# Sequence changes in a minibinder against the transcription repressor NadR

The target is the transcription repressor NadR from Bacillota.

Target sequence: MNSTERRNSIIKMLTESSNPISGLYLANELNVSRQIIVGDVALLRASGVDIIATPKGYILNKQNSTEAYLIKTIACKHSRDVIEDELNTIVDEGSTVVNVIVEHPVYGQLTGDLHLSSRRDVAEFLNKMHSDAVNPLSQLTDGIHLHTIKCKDEKEYNNVLKVLRDKNYLL

Starting binder sequence: SRKMTLPEMERFLRREFERALRESGGGDVTVVVDLAKLGGADDPDYEDVIRFFLFFFAYEYDVPVTIRILPPQ

All structures and effects described here come from computation, not from experiment.

## Y46->Q

Y46->Q improves predicted affinity for the target. In the binder's second helix, both tyrosine and glutamine rest against target Y107. Elsewhere, binder M9 gains contact with Y107 and binder D62 with target P55, so the smaller side chain may let the binder settle more closely. This variant becomes the parent sequence, the design on which further changes are made.

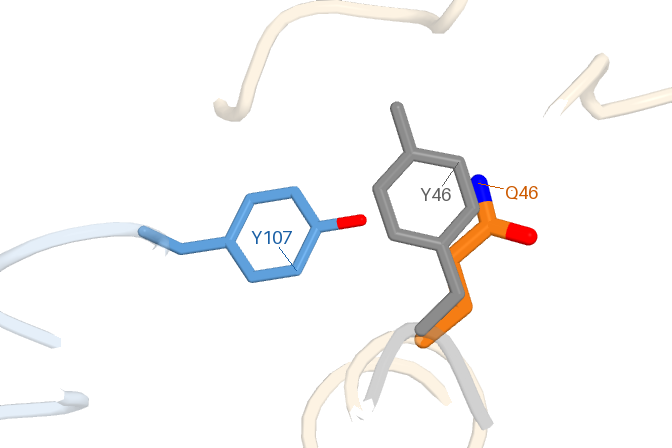
Y46->Q beside target Y107, with the old side chain in gray, the new one in orange and the target in blue. Throughout, dashed lines are the polar contacts of just the one model drawn; the text follows the consensus of the predictions, so the two can differ.

## M4->R, D48->N and D62->V

After M4->R, D48->N and D62->V, the binder is predicted to bind more loosely than the parent sequence. Loop position 4 still only grazes target Y107, helical N48 gains target Q139 and L140, and loop residue 62 moves from target P55 to Y58. Binder Q46 loses target Y107 and binder D45 loses V106. These losses may outweigh the gains, but no single change can be blamed.

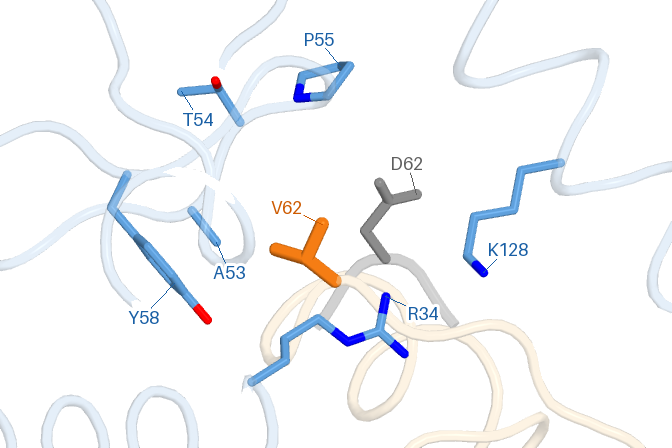
D62->V with target residues including R34, P55, Y58 and K128.

## F56->M

The F56->M variant is predicted to bind less strongly. From the second helix, phenylalanine reaches a hydrophobic patch of target V100, G112, L114, F125 and P136, whereas methionine keeps only G112. Binder F52 also loses target V102 and P136. In this parent sequence, nothing appears to make up for the missing ring, and F56 stays.

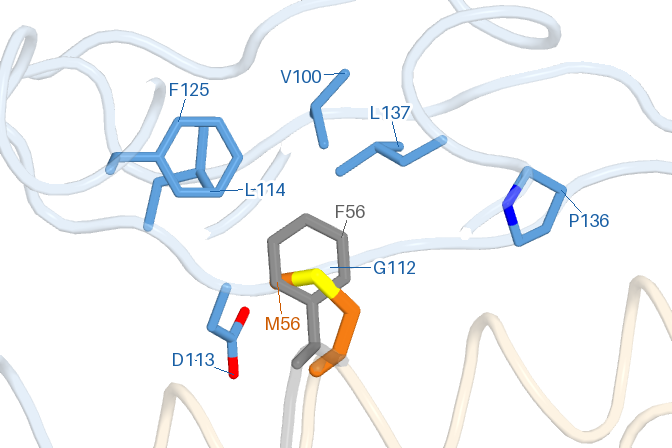
F56->M among target V100, G112, L114, F125 and P136.

## L6->F and D48->H

The variant with L6->F and D48->H shows a computed loss in affinity. In the first helix, phenylalanine meets the same target residues as leucine, Y107 and L110, while binder H48 adds a hydrogen bond to target Q139. Binder D45 gains a hydrogen bond to target H104, but binder V49 loses H104 and Q46 loses Y107. The bulkier pair may disturb the neighboring packing.

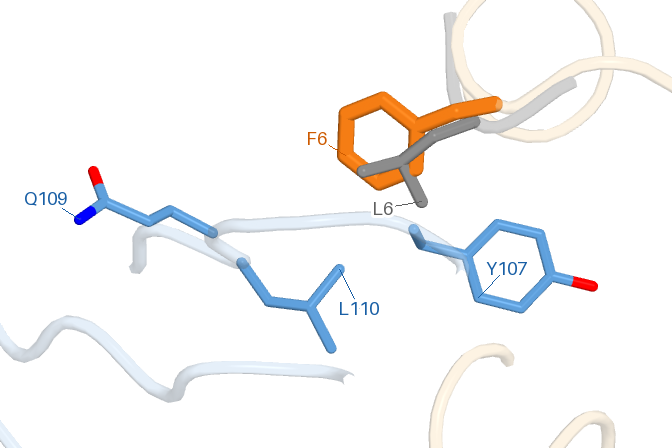
L6->F beside target Y107, Q109 and L110.

## Q46->M, D48->S and F52->Y

The modelled effect of Q46->M, D48->S and F52->Y, judged against the parent sequence, is a reduction in binding. Positions 46 and 48 keep their contacts. In the second helix, Y52 retains most of the phenylalanine's packing and adds hydrogen bonds to the backbone of target V100, L110 and G112. Binder L21, however, loses target V38, and Y59 loses P55. Burying a hydroxyl may cost more than its bonds repay, though this change is not tested alone.

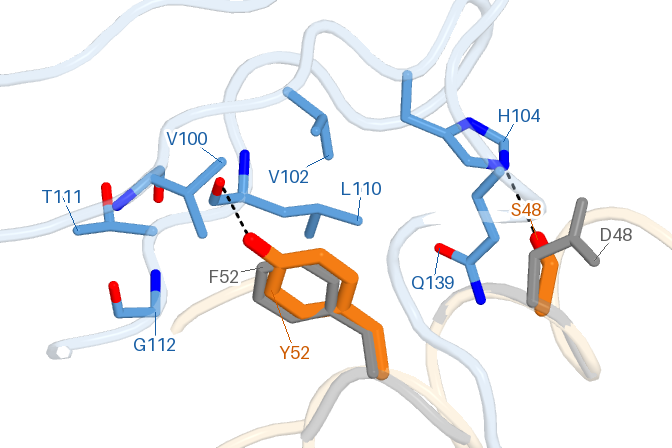
F52->Y and D48->S with target V100, H104, L110, G112 and Q139.

## D45->A

D45->A leaves predicted affinity about as it is. Near the start of the second helix, alanine keeps the aspartate's contact with target V106 and gives up H104. The carboxylate seems dispensable, but the parent sequence is retained.

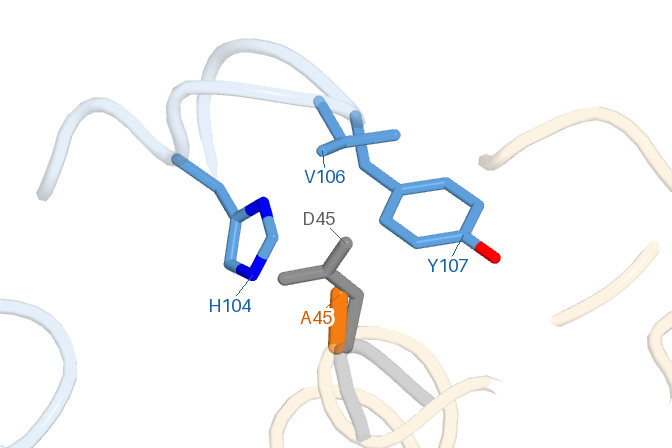
D45->A beside target H104, V106 and Y107.

## E18->G, F52->Y and E60->I

After E18->G, F52->Y and E60->I, the binder is expected to bind far more loosely. It cannot be placed reliably on the target, so its new contacts are unknown. Glycine may destabilize the first helix, tyrosine brings a hydroxyl to the largely nonpolar site around target L110 and P136, and isoleucine cannot form the E60 salt bridge to target R45. Any of these could contribute.

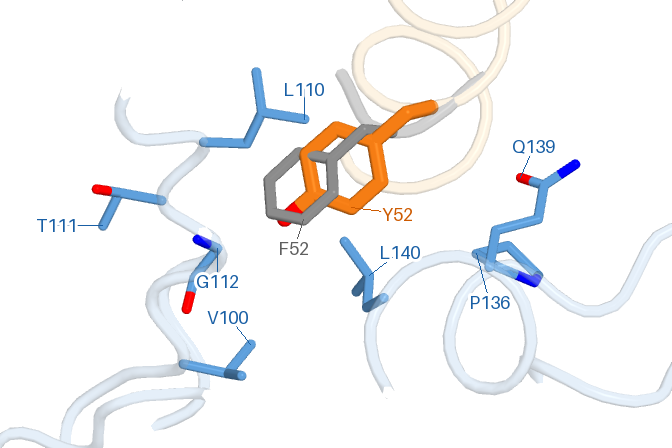
The site of F52->Y, with target V100, L110, T111, G112 and P136.

## Y59->M

The Y59->M variant is predicted to bind less strongly. Near the end of the second helix, tyrosine lies against target P55, L114, F125 and K128 and hydrogen-bonds to the L114 backbone. Methionine holds only P55 and F125, and binder F56 also loses F125. A flexible chain seems to fill this site less well than a broad ring.

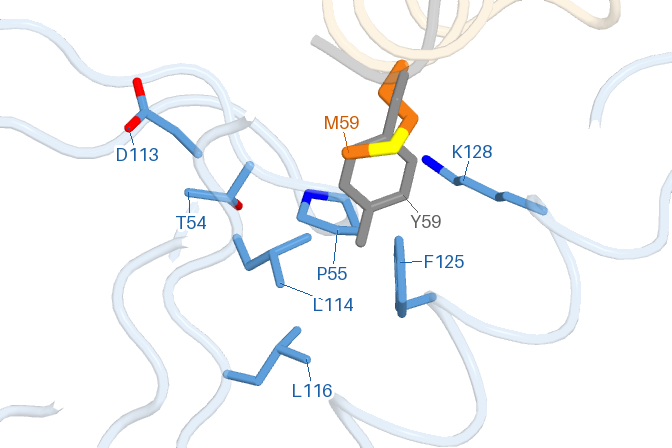
Y59->M among target P55, L114, F125 and K128.

## Y59->F and E60->Q

The variant with Y59->F and E60->Q shows a computed gain in affinity. Phenylalanine gives up the hydrogen bond to target L114 but keeps the tyrosine's packing and adds L116. Glutamine trades the salt bridge with target R45 for a backbone-to-backbone hydrogen bond with T54, and removes a negative charge near target D113. Better hydrophobic fit, relief of repulsion or both may explain the gain. Both changes enter the parent sequence.

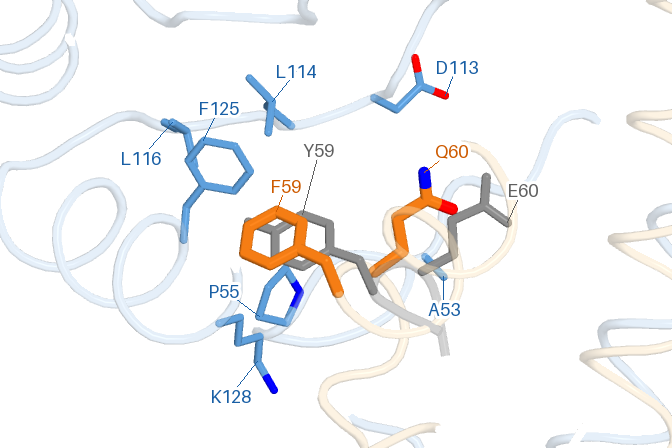
Y59->F and E60->Q with target A53, D113, L114, L116 and F125.

## D45->A, R51->H and F55->H

The modelled effect of D45->A, R51->H and F55->H on binding is roughly neutral. Along the second helix, A45 loses target H104, while H51 sits against V134, which arginine only brushes. H55 gives up packing with target F125, K128 and M129 but hydrogen-bonds to D132 and the V134 backbone. Polar gains may balance hydrophobic losses, and the parent sequence stays.

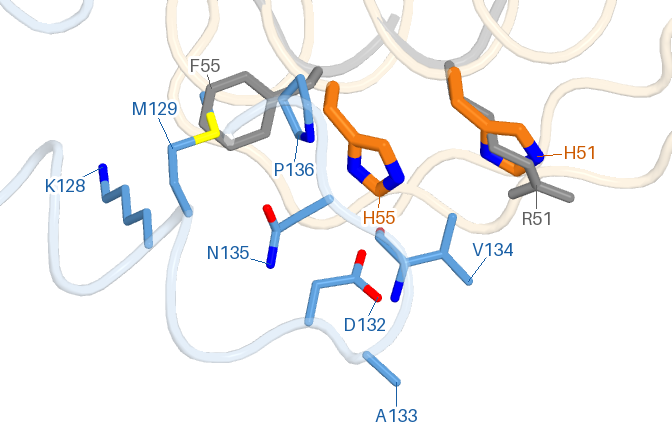
F55->H and R51->H with target M129, D132, V134 and P136.

## R51->H and P64->D

R51->H with P64->D leaves predicted affinity essentially unchanged. H51 again meets target V134. In the loop after the second helix, where proline has no lasting contact, D64 forms a salt bridge with target K128 but also approaches D132. Attraction and repulsion may cancel, and the variant is not adopted.

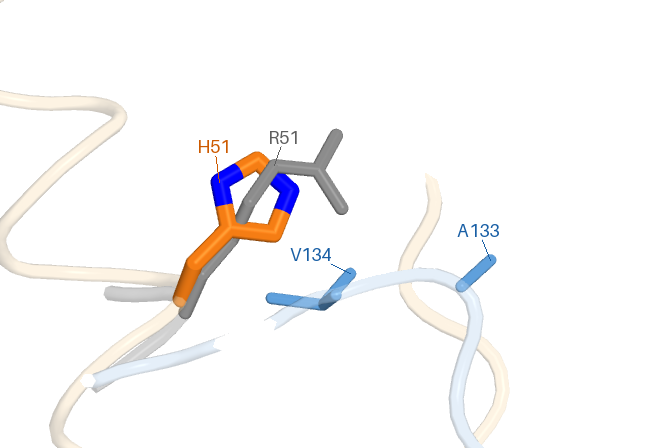
R51->H beside target A133 and V134.

## F59->H, Y61->F and D62->G

After F59->H, Y61->F and D62->G, the binder is expected to bind more loosely. The smaller, more polar H59 hydrogen-bonds to the target L114 backbone but loses P55, L116 and K128. F61 lacks the tyrosine's contacts with target A53 and Y58, and G62 scarcely reaches P55. Thinner packing around the end of the second helix is a plausible shared cause.

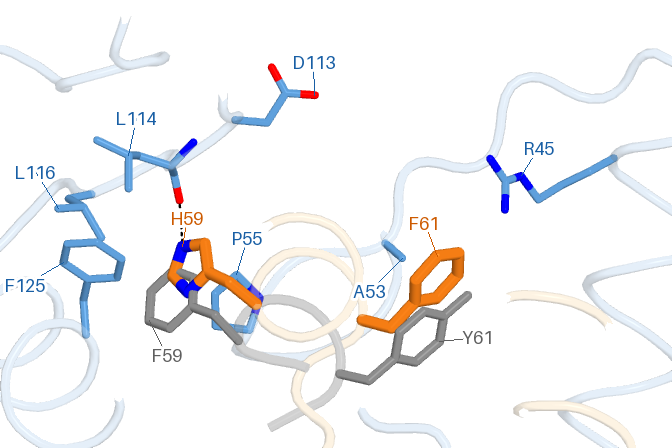
F59->H and Y61->F with target A53, P55, L114, L116 and F125.

## G25->P

The G25->P variant is predicted to bind about as strongly as the parent sequence. In the loop after the first helix, glycine only skims target Q35 and proline makes no persistent contact, so little seems to be at stake. G25 stays.

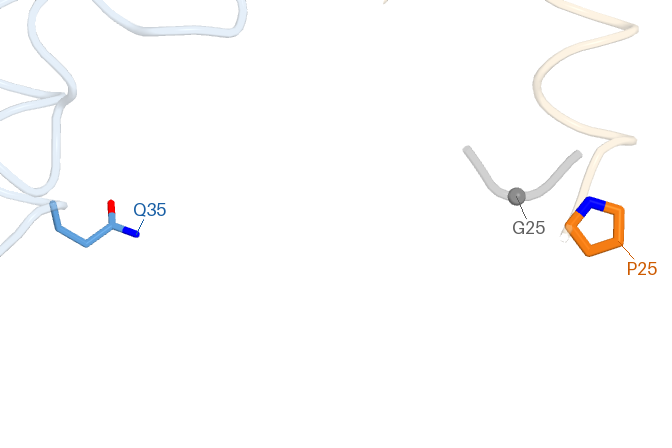
G25->P near target Q35.

## D45->A, R51->H and F56->M

The variant with D45->A, R51->H and F56->M shows a computed gain in affinity. A45 keeps target V106 and Y107, H51 engages V134, and M56 holds G112 and L114 while losing V100, F125 and P136. Elsewhere, binder D48 gains target H104 and P136, and binder F55 gains D132.

The contacts do not fully explain the gain. F56->M alone is unfavorable in the earlier parent sequence, and the other two changes otherwise appear only in neutral variants. The benefit may depend on the combination, or on the presence of F59 and Q60. All three changes are carried forward.

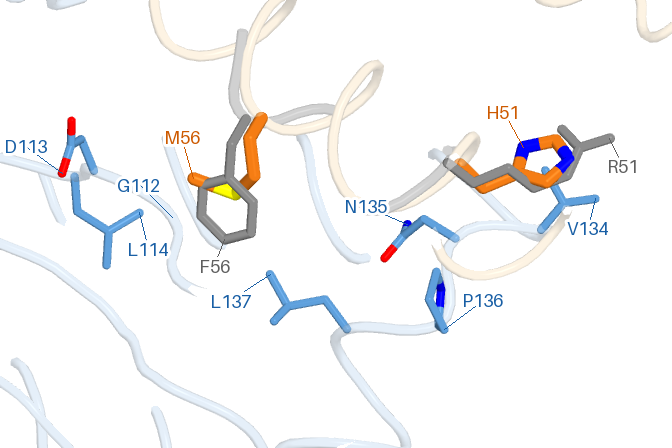
F56->M and R51->H with target G112, L114, V134 and P136.

## F52->D

The modelled effect of F52->D on binding is a large reduction. Phenylalanine nestles among target L110, T111, G112, P136 and L137, whereas the aspartate variant yields no trustworthy bound structure. A short, charged side chain probably leaves this nonpolar site unfilled and is costly to strip of water.

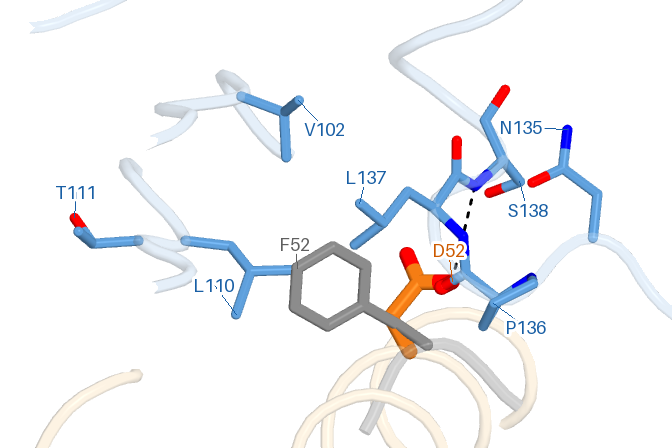
The site of F52->D, with target L110, T111, P136 and L137.

## S24->A, G25->P and G27->R

Together, S24->A, G25->P and G27->R leave predicted affinity about where it is. These positions end the first helix and begin the next loop, and none of the new residues stays in touch with the target. Binder R22 loses a backbone hydrogen bond to target Q35 at no evident cost. The parent sequence is kept.

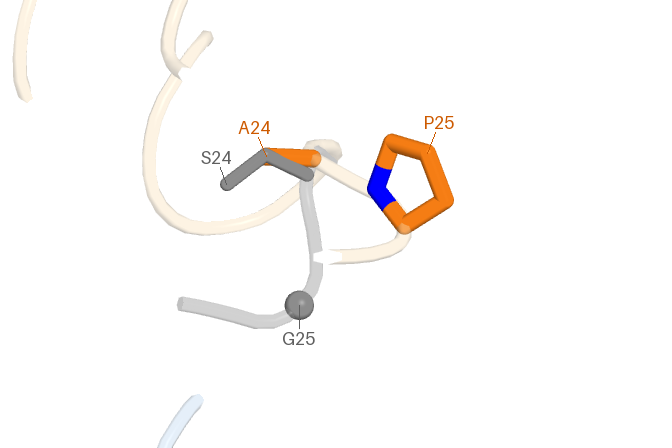
G25->P and S24->A, with the old binder laid onto the new pose and no target residue near enough to draw.

## What the predictions favor against NadR

The best design carries D45->A, Y46->Q, R51->H, F56->M, Y59->F and E60->Q, and is predicted to bind far better than the starting binder, with a confidently modelled interface.

Final binder sequence: SRKMTLPEMERFLRREFERALRESGGGDVTVVVDLAKLGGADDPAQEDVIHFFLFMFAFQYDVPVTIRILPPQ

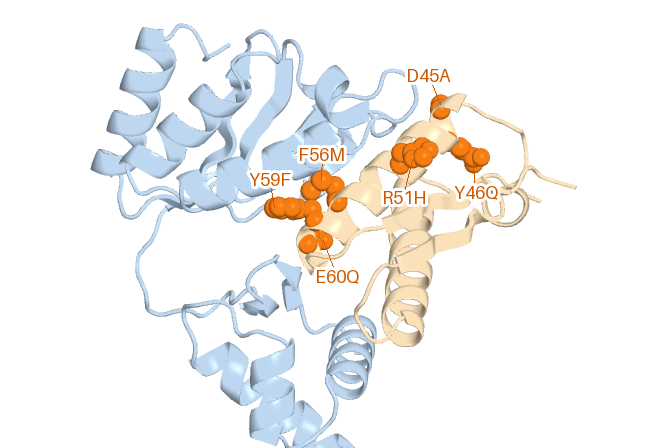
The final complex, with the target in pale blue, the binder in pale orange and the side chains that differ from the start as orange spheres.

The predictions favor an interface carried by the hydrophobic face of the binder's second helix. Phenylalanine is preferred at position 52, against target L110 and P136, and at 59, against target L114, L116 and F125. Between them, F55 covers target F125 and M129, although histidine is tolerated there in combination. Position 56 takes a hydrophobic side chain, with the choice of phenylalanine or methionine depending on the surrounding sequence.

Around this core, the predictions favor glutamine over tyrosine at binder position 46 and, together with F59, neutral glutamine at 60 near target D113. A45 and H51 are favored in company with M56, while the binder's positions 24, 25 and 27 matter little. The clearest things to avoid are aspartate at 52 and methionine at 59. Combinations containing tyrosine at 52 or histidine at 59 also fare worse, which suggests that an added hydrogen bond is no reliable substitute for nonpolar fit at these two sites.